The target is a helix-turn-helix domain protein from Staphylococcus, or possibly one domain of it: MVNRVDINKWNEEIDNYLKSITKELKNKRKELKITQEQVNRDLKLHRTWLSAFENGKMESHKIENIILLCKYYDYPFYELLLKVRKDYDQNA

The starting design is a minibinder of 94 residues: MKSVKEEIKELVELAKRDPEKAMEKIIDDIKYALGLYKIFEDSDDEEKVERKLRGAAIVVFEDLLSEEEFEKVLKKLEKAKKFDPEDYEFFLEQ

In silico complex, binder last:
């Protein structure tokens, strides 16, 4: 469906979007003044999970965990996607 | 380019008019932003992936619609066999 060059460009774009999503959610956590430890405990995640997520150390991101963070922060998931897209377009 | 508020308003209006099309748009936007292989368990279970995407779209409807609007959208999607309560609960249990 896509050739090897298109796949590499697509992967790079997806990685940039994921970095923007994690940055936006990290900023929201800081705005709410919530610690990483509190989030991991409240969402019943491994005690290092949120640090790995926010620092881009995860090999893959489960969508359900992203949505759980959105609900925890009271930040609508679709609004997050749109905000990140707009910010990405402005930095192009 | 449209503002975030304007895009949300348009999605809400589409959801009231044509919930299946609104669901397709939400799923496409998720795939564009997150990619299938980056956000799922590397499972080759295509049905599980589609159920997760539908569940995520239901969460979007819940976030953006009033409770009354959400219930109406869910009934239409269930009638079209595009909503299974188990899909939604998959995201919200735990």

The site is mostly helical. Target Ile63, Ile67, Phe77, Tyr78 and Leu82 offer greasy surface, with Ile14, Tyr17, Leu18 and Ile21 alongside and charged residues such as Lys62, Glu64, Lys71 and Arg85 around them. The binder meets this surface with helices 1, 2, 3 and 5 and the loop after helix 2. Below, target residues are labelled as such, and all others belong to the binder.

Every structure and binding effect described here is predicted by computation, and none is measured. Each mutant is built on the best design so far, called the working design, and compared with it.

## Mutant 1: positions 41 and 59

The model says that aspartate in place of Glu41, with isoleucine in place of Val59, leaves the interface about as strong as before. Loop residue Glu41 forms a salt bridge with target Lys62, whereas the shorter aspartate loses it and lies near the like charge of target Glu64. In helix 3, isoleucine packs against target Ile67 and Lys71 just as valine does. The starting design remains the working design.

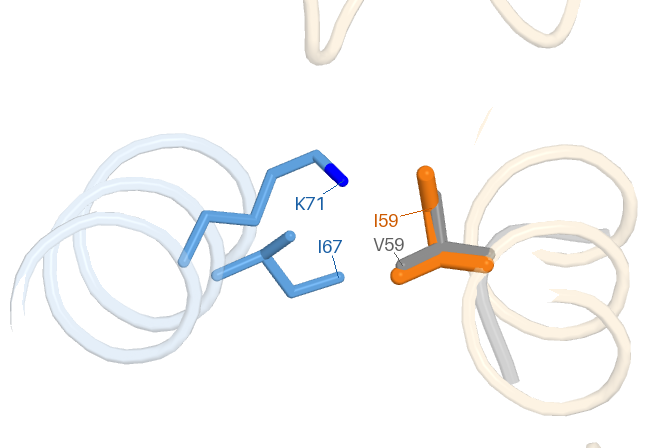
Isoleucine in place of Val59 beside target Ile67 and Lys71, with the old side chain gray, the new one orange and target residues blue. These views use one predicted model apiece and draw its polar contacts as dashes; some don't hold up in repeat predictions, and the text doesn't count them.

## Mutant 2: positions 37 and 39

For asparagine in place of Tyr37 and leucine in place of Ile39, the predicted effect on binding is essentially null. Neither side chain at loop position 37 holds a steady contact. Leucine keeps both the packing and the backbone hydrogen bond that Ile39 makes with target Ile63, as suits a swap between similar hydrocarbons. Neither substitution is kept.

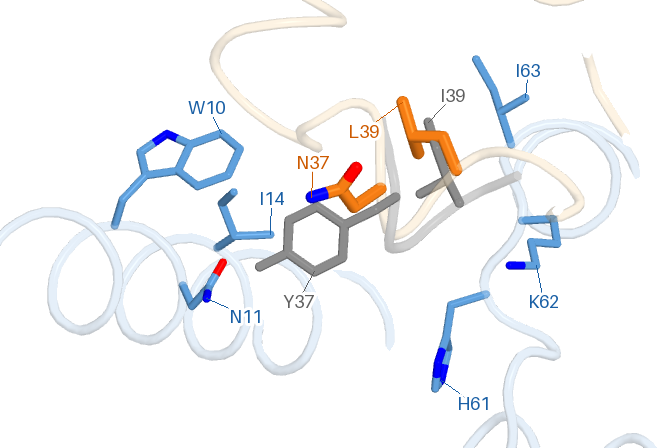
Leucine in place of Ile39 and asparagine in place of Tyr37, with target Trp10, Ile14, Lys62 and Ile63 among the residues drawn.

## Mutant 3: positions 26 and 59

If methionine goes in place of Ile26 and glycine in place of Val59, the working design is predicted to remain by far the better binder. Ile26 in helix 2 rests on target Tyr78, which methionine only grazes. Glycine gives up the packing on target Ile67 and scarcely reaches target Lys71. Lost hydrophobic contact is a likely cause, perhaps compounded by glycine loosening helix 3, but the two substitutions cannot be judged separately.

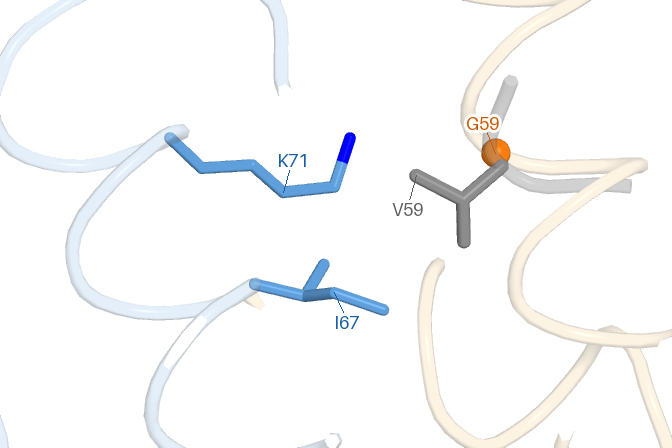
Glycine in place of Val59, with target Ile67 and Lys71.

## Mutant 4: positions 7 and 41

In the model, threonine in place of Glu7 and methionine in place of Glu41 leave the strength of the interface intact. Threonine, in helix 1, still touches target Leu82 but loses the salt bridge to target Arg85. Methionine exchanges the bridge to target Lys62 for packing on target Ile63. These ion pairs may be worth little because water competes for exposed charges. The working design stays.

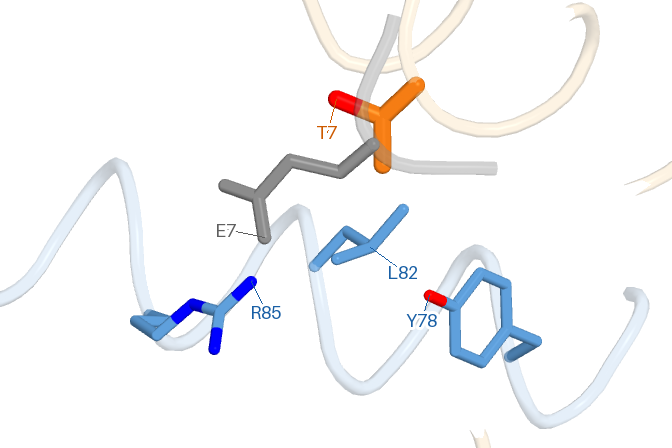
Threonine in place of Glu7, with target Tyr78, Leu82 and Arg85.

## Mutant 5: positions 30 and 90

Tyrosine in place of Ile30, with histidine in place of Phe90, has an unfavorable predicted effect on binding. Ile30 in helix 2 sits against target Ile63 and Phe77. Tyrosine keeps target Phe77 but trades target Ile63 for target Tyr78 and Leu81, while Leu64 loses its hold on target Tyr78. Position 90 in helix 5 only brushes target Glu64 either way, so crowding by the tyrosine is the likelier explanation. The mutant is set aside.

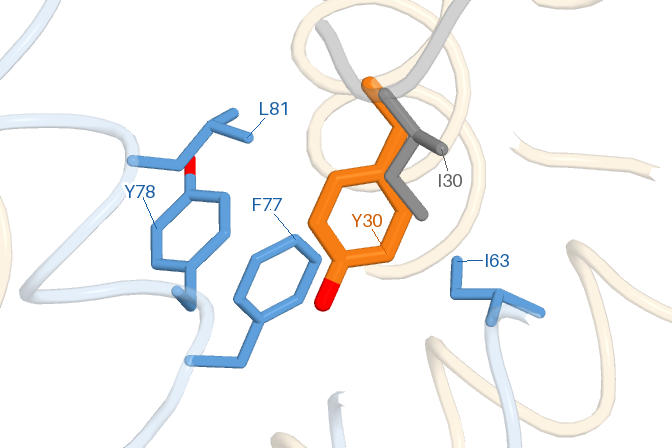
Tyrosine in place of Ile30, with target Ile63, Phe77, Tyr78 and Leu81.

## Mutant 6: positions 52 and 90

With arginine in place of Lys52 and lysine in place of Phe90, the mutant is expected to match the working design as a binder. Arginine preserves the positive charge in helix 3 and its salt bridge to target Glu64. Lys90 packs against that same glutamate, which phenylalanine hardly reaches, but Phe91 loses contact with target Ile63. Neither substitution is carried forward.

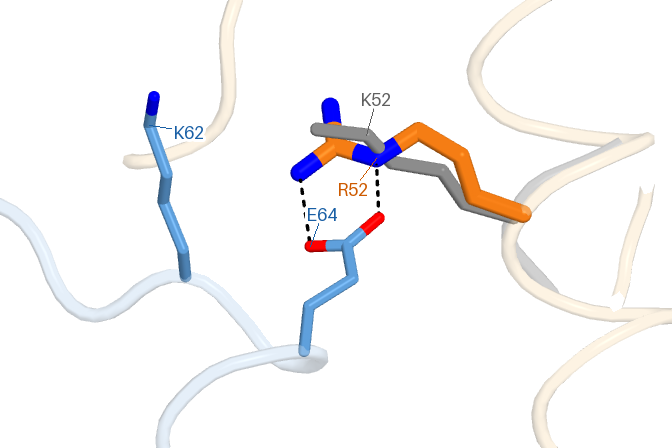
Arginine in place of Lys52, with target Lys62 and Glu64.

## Mutant 7: positions 33 and 36

The model says that valine in place of Ala33, with glycine in place of Leu36, strengthens the interface. Alanine in helix 2 falls just short of packing on target Tyr17 and Leu81, and valine reaches both, plausibly filling a hydrophobic gap. Leu36 has no steady contact, and glycine only skims target Ile14. Its flexibility may help the loop settle, since Tyr37 now lies against target Ile14 and Leu18. The pair shares the credit, and this mutant becomes the working design.

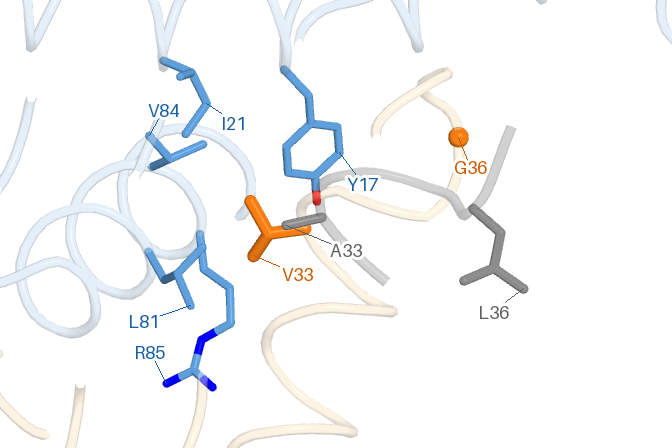
Valine in place of Ala33 and glycine in place of Leu36, with target Tyr17, Ile21, Leu81, Val84 and Arg85.

## Mutant 8: positions 35, 37 and 38

For arginine in place of Gly35, alanine in place of Tyr37 and leucine in place of Lys38, the computed effect on binding is neutral. Arginine adds packing on target Trp10 and Tyr17 and a salt bridge to target Glu13, while alanine gives up the tyrosine's contacts. Position 38 moves from target Ser60 and His61 to target Met58 and Lys62. Gains and losses along the loop may cancel, and the working design is unchanged.

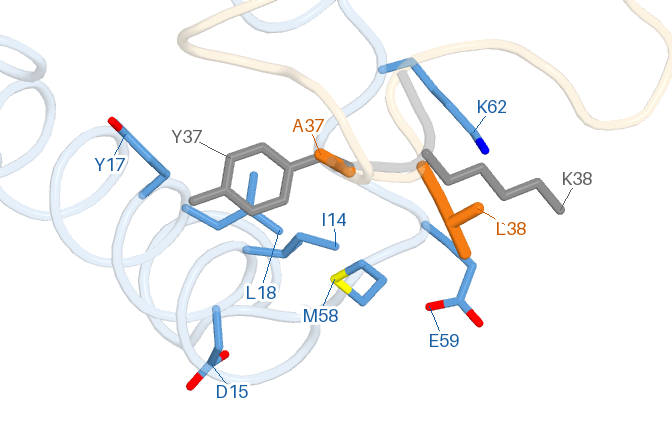
Leucine in place of Lys38 and alanine in place of Tyr37, with target Ile14, Leu18, Met58 and Lys62 among the residues drawn.

## Mutant 9: positions 1 and 26

If lysine goes in place of Met1 and leucine in place of Ile26, predicted binding stays level with that of the working design. The terminal methionine has only a glancing contact with target Lys86 to lose. Leucine packs on target Tyr78 as isoleucine does, suggesting that either branched hydrocarbon suits this ring. Neither substitution is adopted.

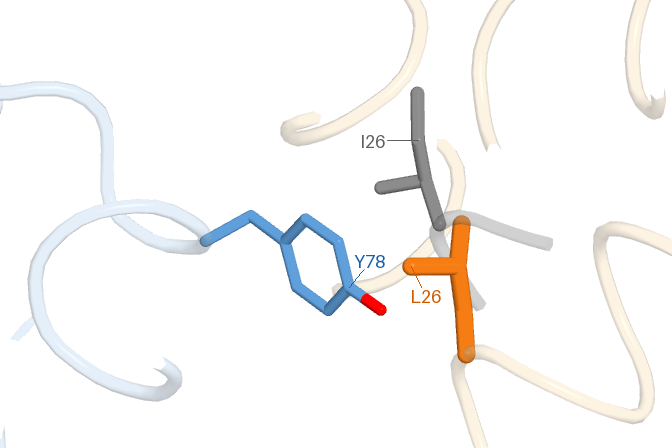
Leucine in place of Ile26, with target Tyr78.

## Mutant 10: positions 38, 40 and 91

According to the model, leucine in place of Lys38, arginine in place of Phe40 and tyrosine in place of Phe91 leave the interface about as strong. The backbone hydrogen bond at position 38 shifts from target His61 to target Ile63. Arg40 gives up packing on target Ile63 and makes a backbone hydrogen bond with target Lys62. Tyr91, in helix 5, also leaves target Ile63 but retains target Glu64 and Ile67. The loop seems able to find equivalent arrangements, and the working design stands.

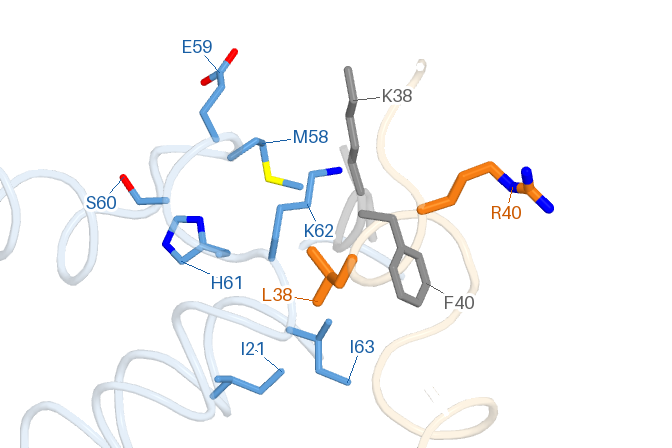
Leucine in place of Lys38 and arginine in place of Phe40, with target His61, Lys62 and Ile63 among the residues drawn.

## Mutant 11: positions 11, 36 and 60

The predicted effect of tyrosine in place of Leu11, phenylalanine in place of Gly36 and tryptophan in place of Val60 is strongly unfavorable. Leu11 in helix 1 and Val60 in helix 3 both pack on target Tyr78. Tryptophan spreads onto target Phe77 and Leu81 as well, but Tyr11 and Ile26 both lose target Tyr78, and Phe36 finds no steady partner. The large rings probably disrupt a close fit, though no single one can be blamed. All three are discarded.

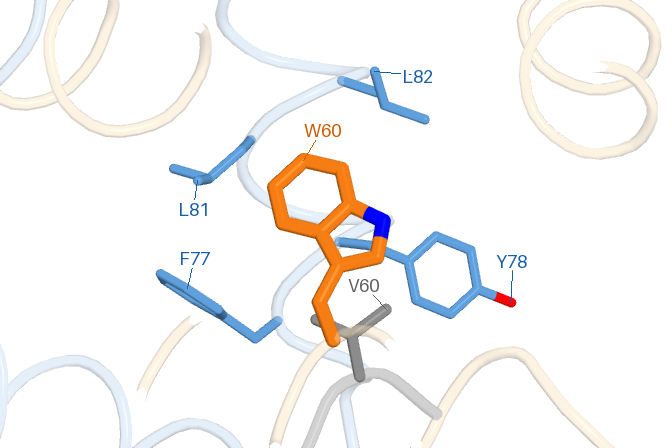
Tryptophan in place of Val60, with target Phe77, Tyr78, Leu81 and Leu82.

## Mutant 12: positions 4 and 37

With tyrosine in place of Val4 and tryptophan in place of Tyr37, the mutant is predicted to bind about as well as the working design. Near the start of helix 1, tyrosine keeps target Leu82 and exchanges target Lys86 for target Glu79 and Lys83. Tryptophan leaves target Ile14 and Leu18 and only brushes target Ile7. These positions appear to have room for bulk, but neither substitution is kept.

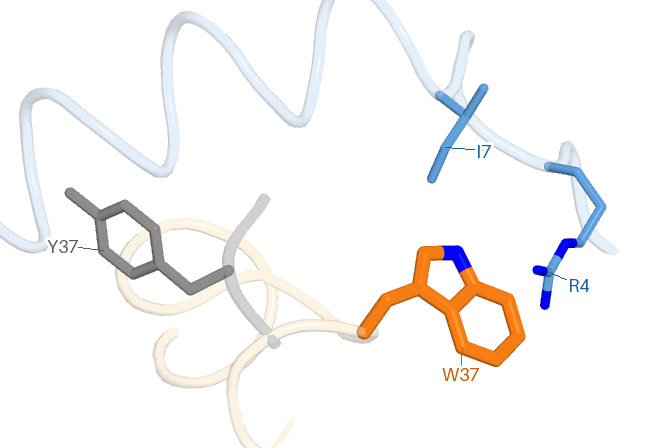
Tryptophan in place of Tyr37, with target Arg4 and Ile7 and the old binder laid onto the new pose.

## Mutant 13: positions 30, 37 and 41

The model says that aspartate in place of Ile30, with tryptophan in place of both Tyr37 and Glu41, greatly weakens the interface. The binder shifts on the target. Asp30 loses the packing on target Phe77, Trp37 moves to target Ile63, and Trp41 loses target Lys62. Trp37 is tolerated in mutant 12, as are other residues at position 41, so suspicion falls on the aspartate, whose charge is costly to bury in a greasy patch. The working design is retained.

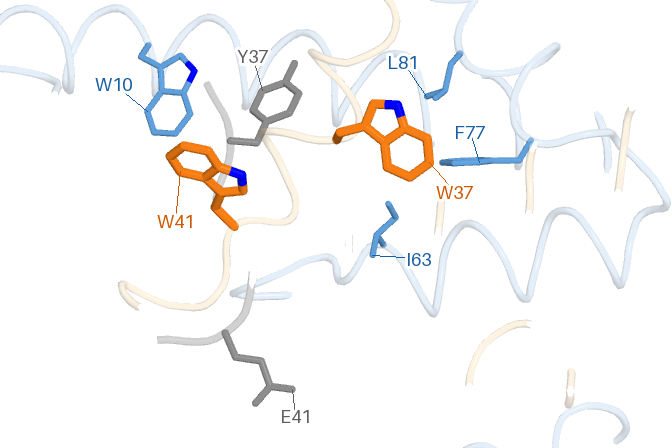
Tryptophan in place of Tyr37 and Glu41, with target Trp10, Ile63, Phe77 and Leu81 and the old binder laid onto the new pose.

## Mutant 14: positions 3, 41 and 91

Phenylalanine in place of Ser3, serine in place of Glu41 and tyrosine in place of Phe91 have no clear effect on predicted binding. Position 3, ahead of helix 1, only grazes target Lys86 with either side chain. Serine loosens the contact with target Lys62, and Tyr91 again keeps target Glu64 and Ile67 while losing target Ile63. The lost contacts seem dispensable, and the working design stays.

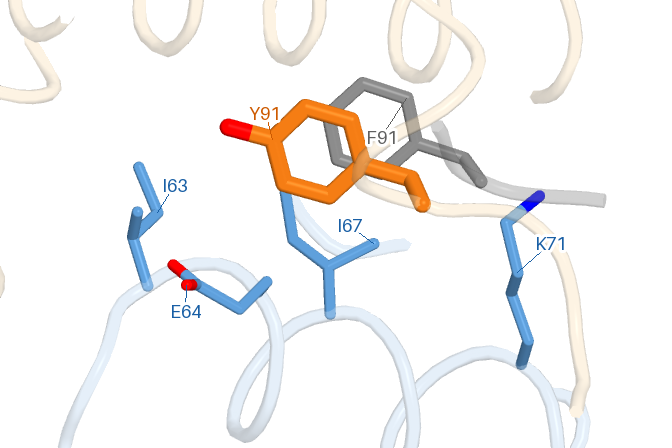
Tyrosine in place of Phe91, with target Ile63, Glu64, Ile67 and Lys71.

## Mutant 15: positions 62 and 64

If glutamine goes in place of Glu62 and lysine in place of Leu64, the working design is expected to be matched as a binder. Both lie in helix 3. Uncharged glutamine loses the salt bridge to target Lys71. Lysine leaves target Tyr78 to lie against target Pro76 and pair with target Glu79, so one ion pair may compensate for the other. Neither is carried forward.

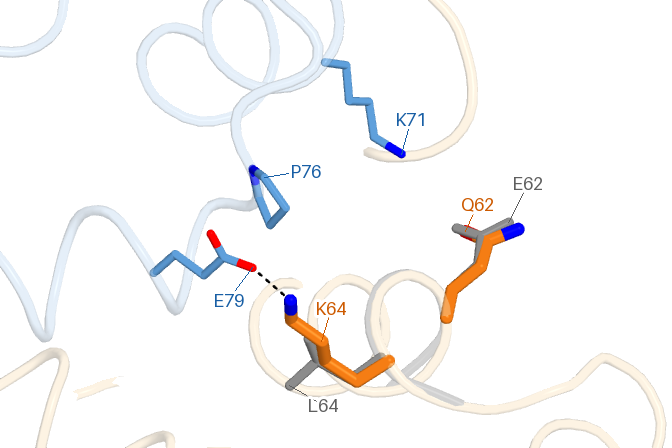
Lysine in place of Leu64 and glutamine in place of Glu62, with target Lys71, Pro76 and Glu79 and the old binder laid onto the new pose.

## Mutant 16: positions 32, 40 and 91

In the model, methionine in place of both Tyr32 and Phe40, with valine in place of Phe91, leaves the strength of the interface intact. Position 32 in helix 2 loses target Arg85, position 40 loses target Ile63, and Val91 retains only target Ile67. Leu34 moves from target Ile21 onto target Ile63 and Ile66, which may offset the missing rings. The working design is unchanged.

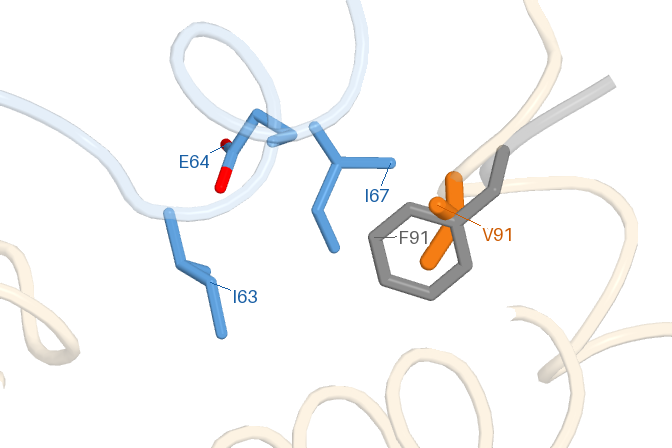
Valine in place of Phe91, with target Ile63, Glu64 and Ile67.

## Mutant 17: positions 25 and 91

For valine in place of Lys25 and tyrosine in place of Phe91, the computed effect on binding is null. Valine removes a positive charge in helix 2 near target Arg85 and just reaches target Tyr78. Tyrosine here keeps all the packing of Phe91, on target Ile63, Glu64 and Ile67. The repulsion relieved is presumably weak, and neither substitution is kept.

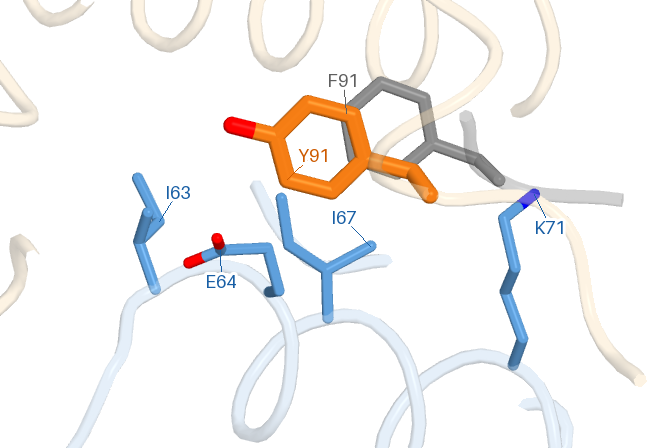
Tyrosine in place of Phe91, with target Ile63, Glu64, Ile67 and Lys71.

## Mutant 18: positions 7, 33 and 56

With asparagine in place of Glu7, methionine in place of Val33 and serine in place of Ala56, the working design is predicted to be outperformed. Methionine keeps target Tyr17 and Leu81 and extends to target Val84 and Arg85. Asparagine stays on target Leu82 but drops the salt bridges to target Arg85 and Lys86. Position 56 in helix 3 remains in faint contact with target Ile63 and Ile67, and Lys38 gains a bridge to target Asp15. Methionine's longer reach is a plausible cause, though it is not isolated. This mutant becomes the working design.

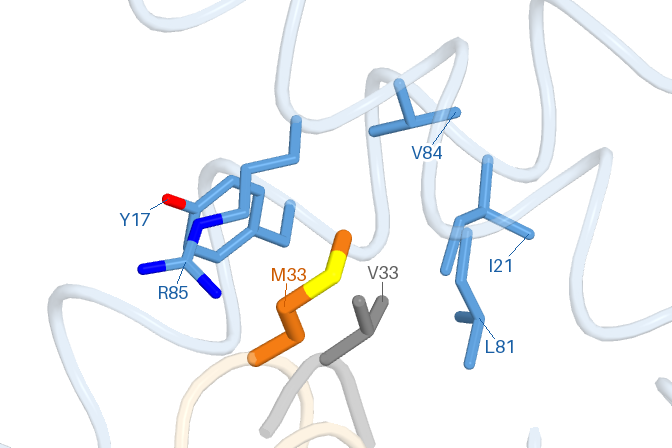
Methionine in place of Val33, with target Tyr17, Ile21, Leu81, Val84 and Arg85.

## Mutant 19: positions 17, 35 and 40

The model says that lysine in place of Arg17, with arginine in place of both Gly35 and Phe40, weakens the interface. Position 17 in helix 1 has no steady contact either way. Arg35 packs on target Trp10 and Ile14 and pairs with target Glu13, but Arg40 loses target Lys62 and Ile63, and Lys38 loses its bridge to target Asp15. Each arginine is tolerated in an earlier mutant, so the cost may come from combining them or from the altered background. The working design stands.

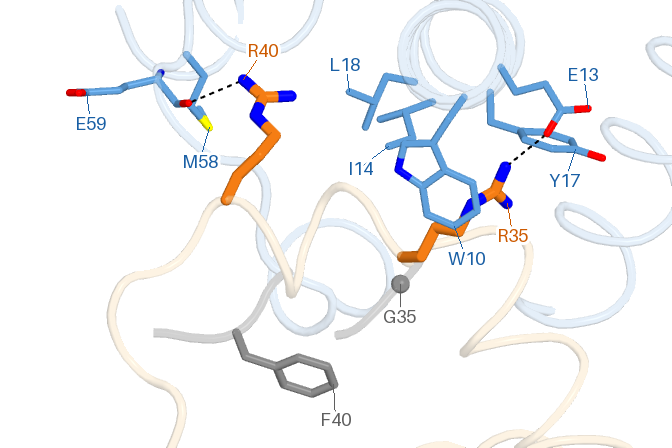
Arginine in place of Phe40 and Gly35, with target Trp10, Glu13, Ile14 and Leu18 among the residues drawn and the old binder laid onto the new pose.

## What the target asks of a binder

The best design overall is mutant 18, which is predicted to bind better than the starting design and has a confidently modelled interface. It carries asparagine in place of Glu7, methionine in place of Ala33, glycine in place of Leu36 and serine in place of Ala56.

Its sequence is: MKSVKENIKELVELAKRDPEKAMEKIIDDIKYMLGGYKIFEDSDDEEKVERKLRGSAIVVFEDLLSEEEFEKVLKKLEKAKKFDPEDYEFFLEQ

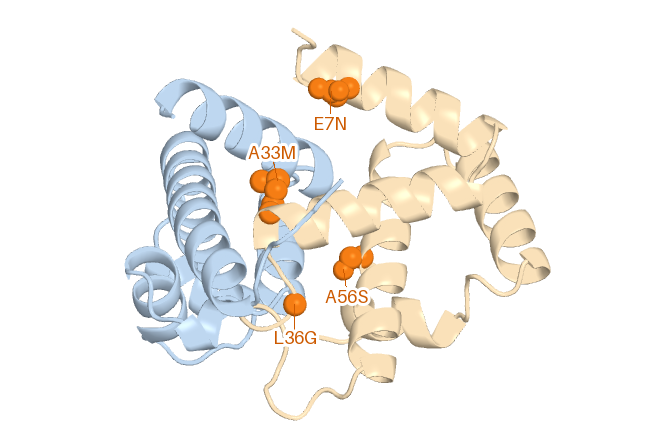
The whole final complex, with the target pale blue, the binder pale orange and side chains that differ from the start as orange spheres.

The predictions favor a closely fitted aliphatic core. Leu11, Ile26 and Val60 pack on target Tyr78, to which Asp29 adds a hydrogen bond, while Ile30 meets target Phe77 and Val59 covers target Ile67. Leucine also serves at position 26, and isoleucine at 59. At position 33 they favor a hydrophobic side chain long enough to reach target Tyr17 and Leu81. Both gains involve lengthening it, although always alongside other substitutions.

Around this core, the favored design has a flexible glycine at position 36, an aliphatic residue at 39 against target Ile63, and a positive charge at 52 facing target Glu64. Positions 4, 37, 41 and 91 accept varied side chains, and the salt bridges from positions 7, 41 and 62 appear expendable.

The predictions disfavor mutants that put large rings at positions 11, 30 or 60, a charge at 30, glycine at 59 together with methionine at 26, or arginines at both 35 and 40. Each warning comes from substitutions made in combination, but together they suggest filling the gaps beside the core while preserving the fit around target Phe77 and Tyr78.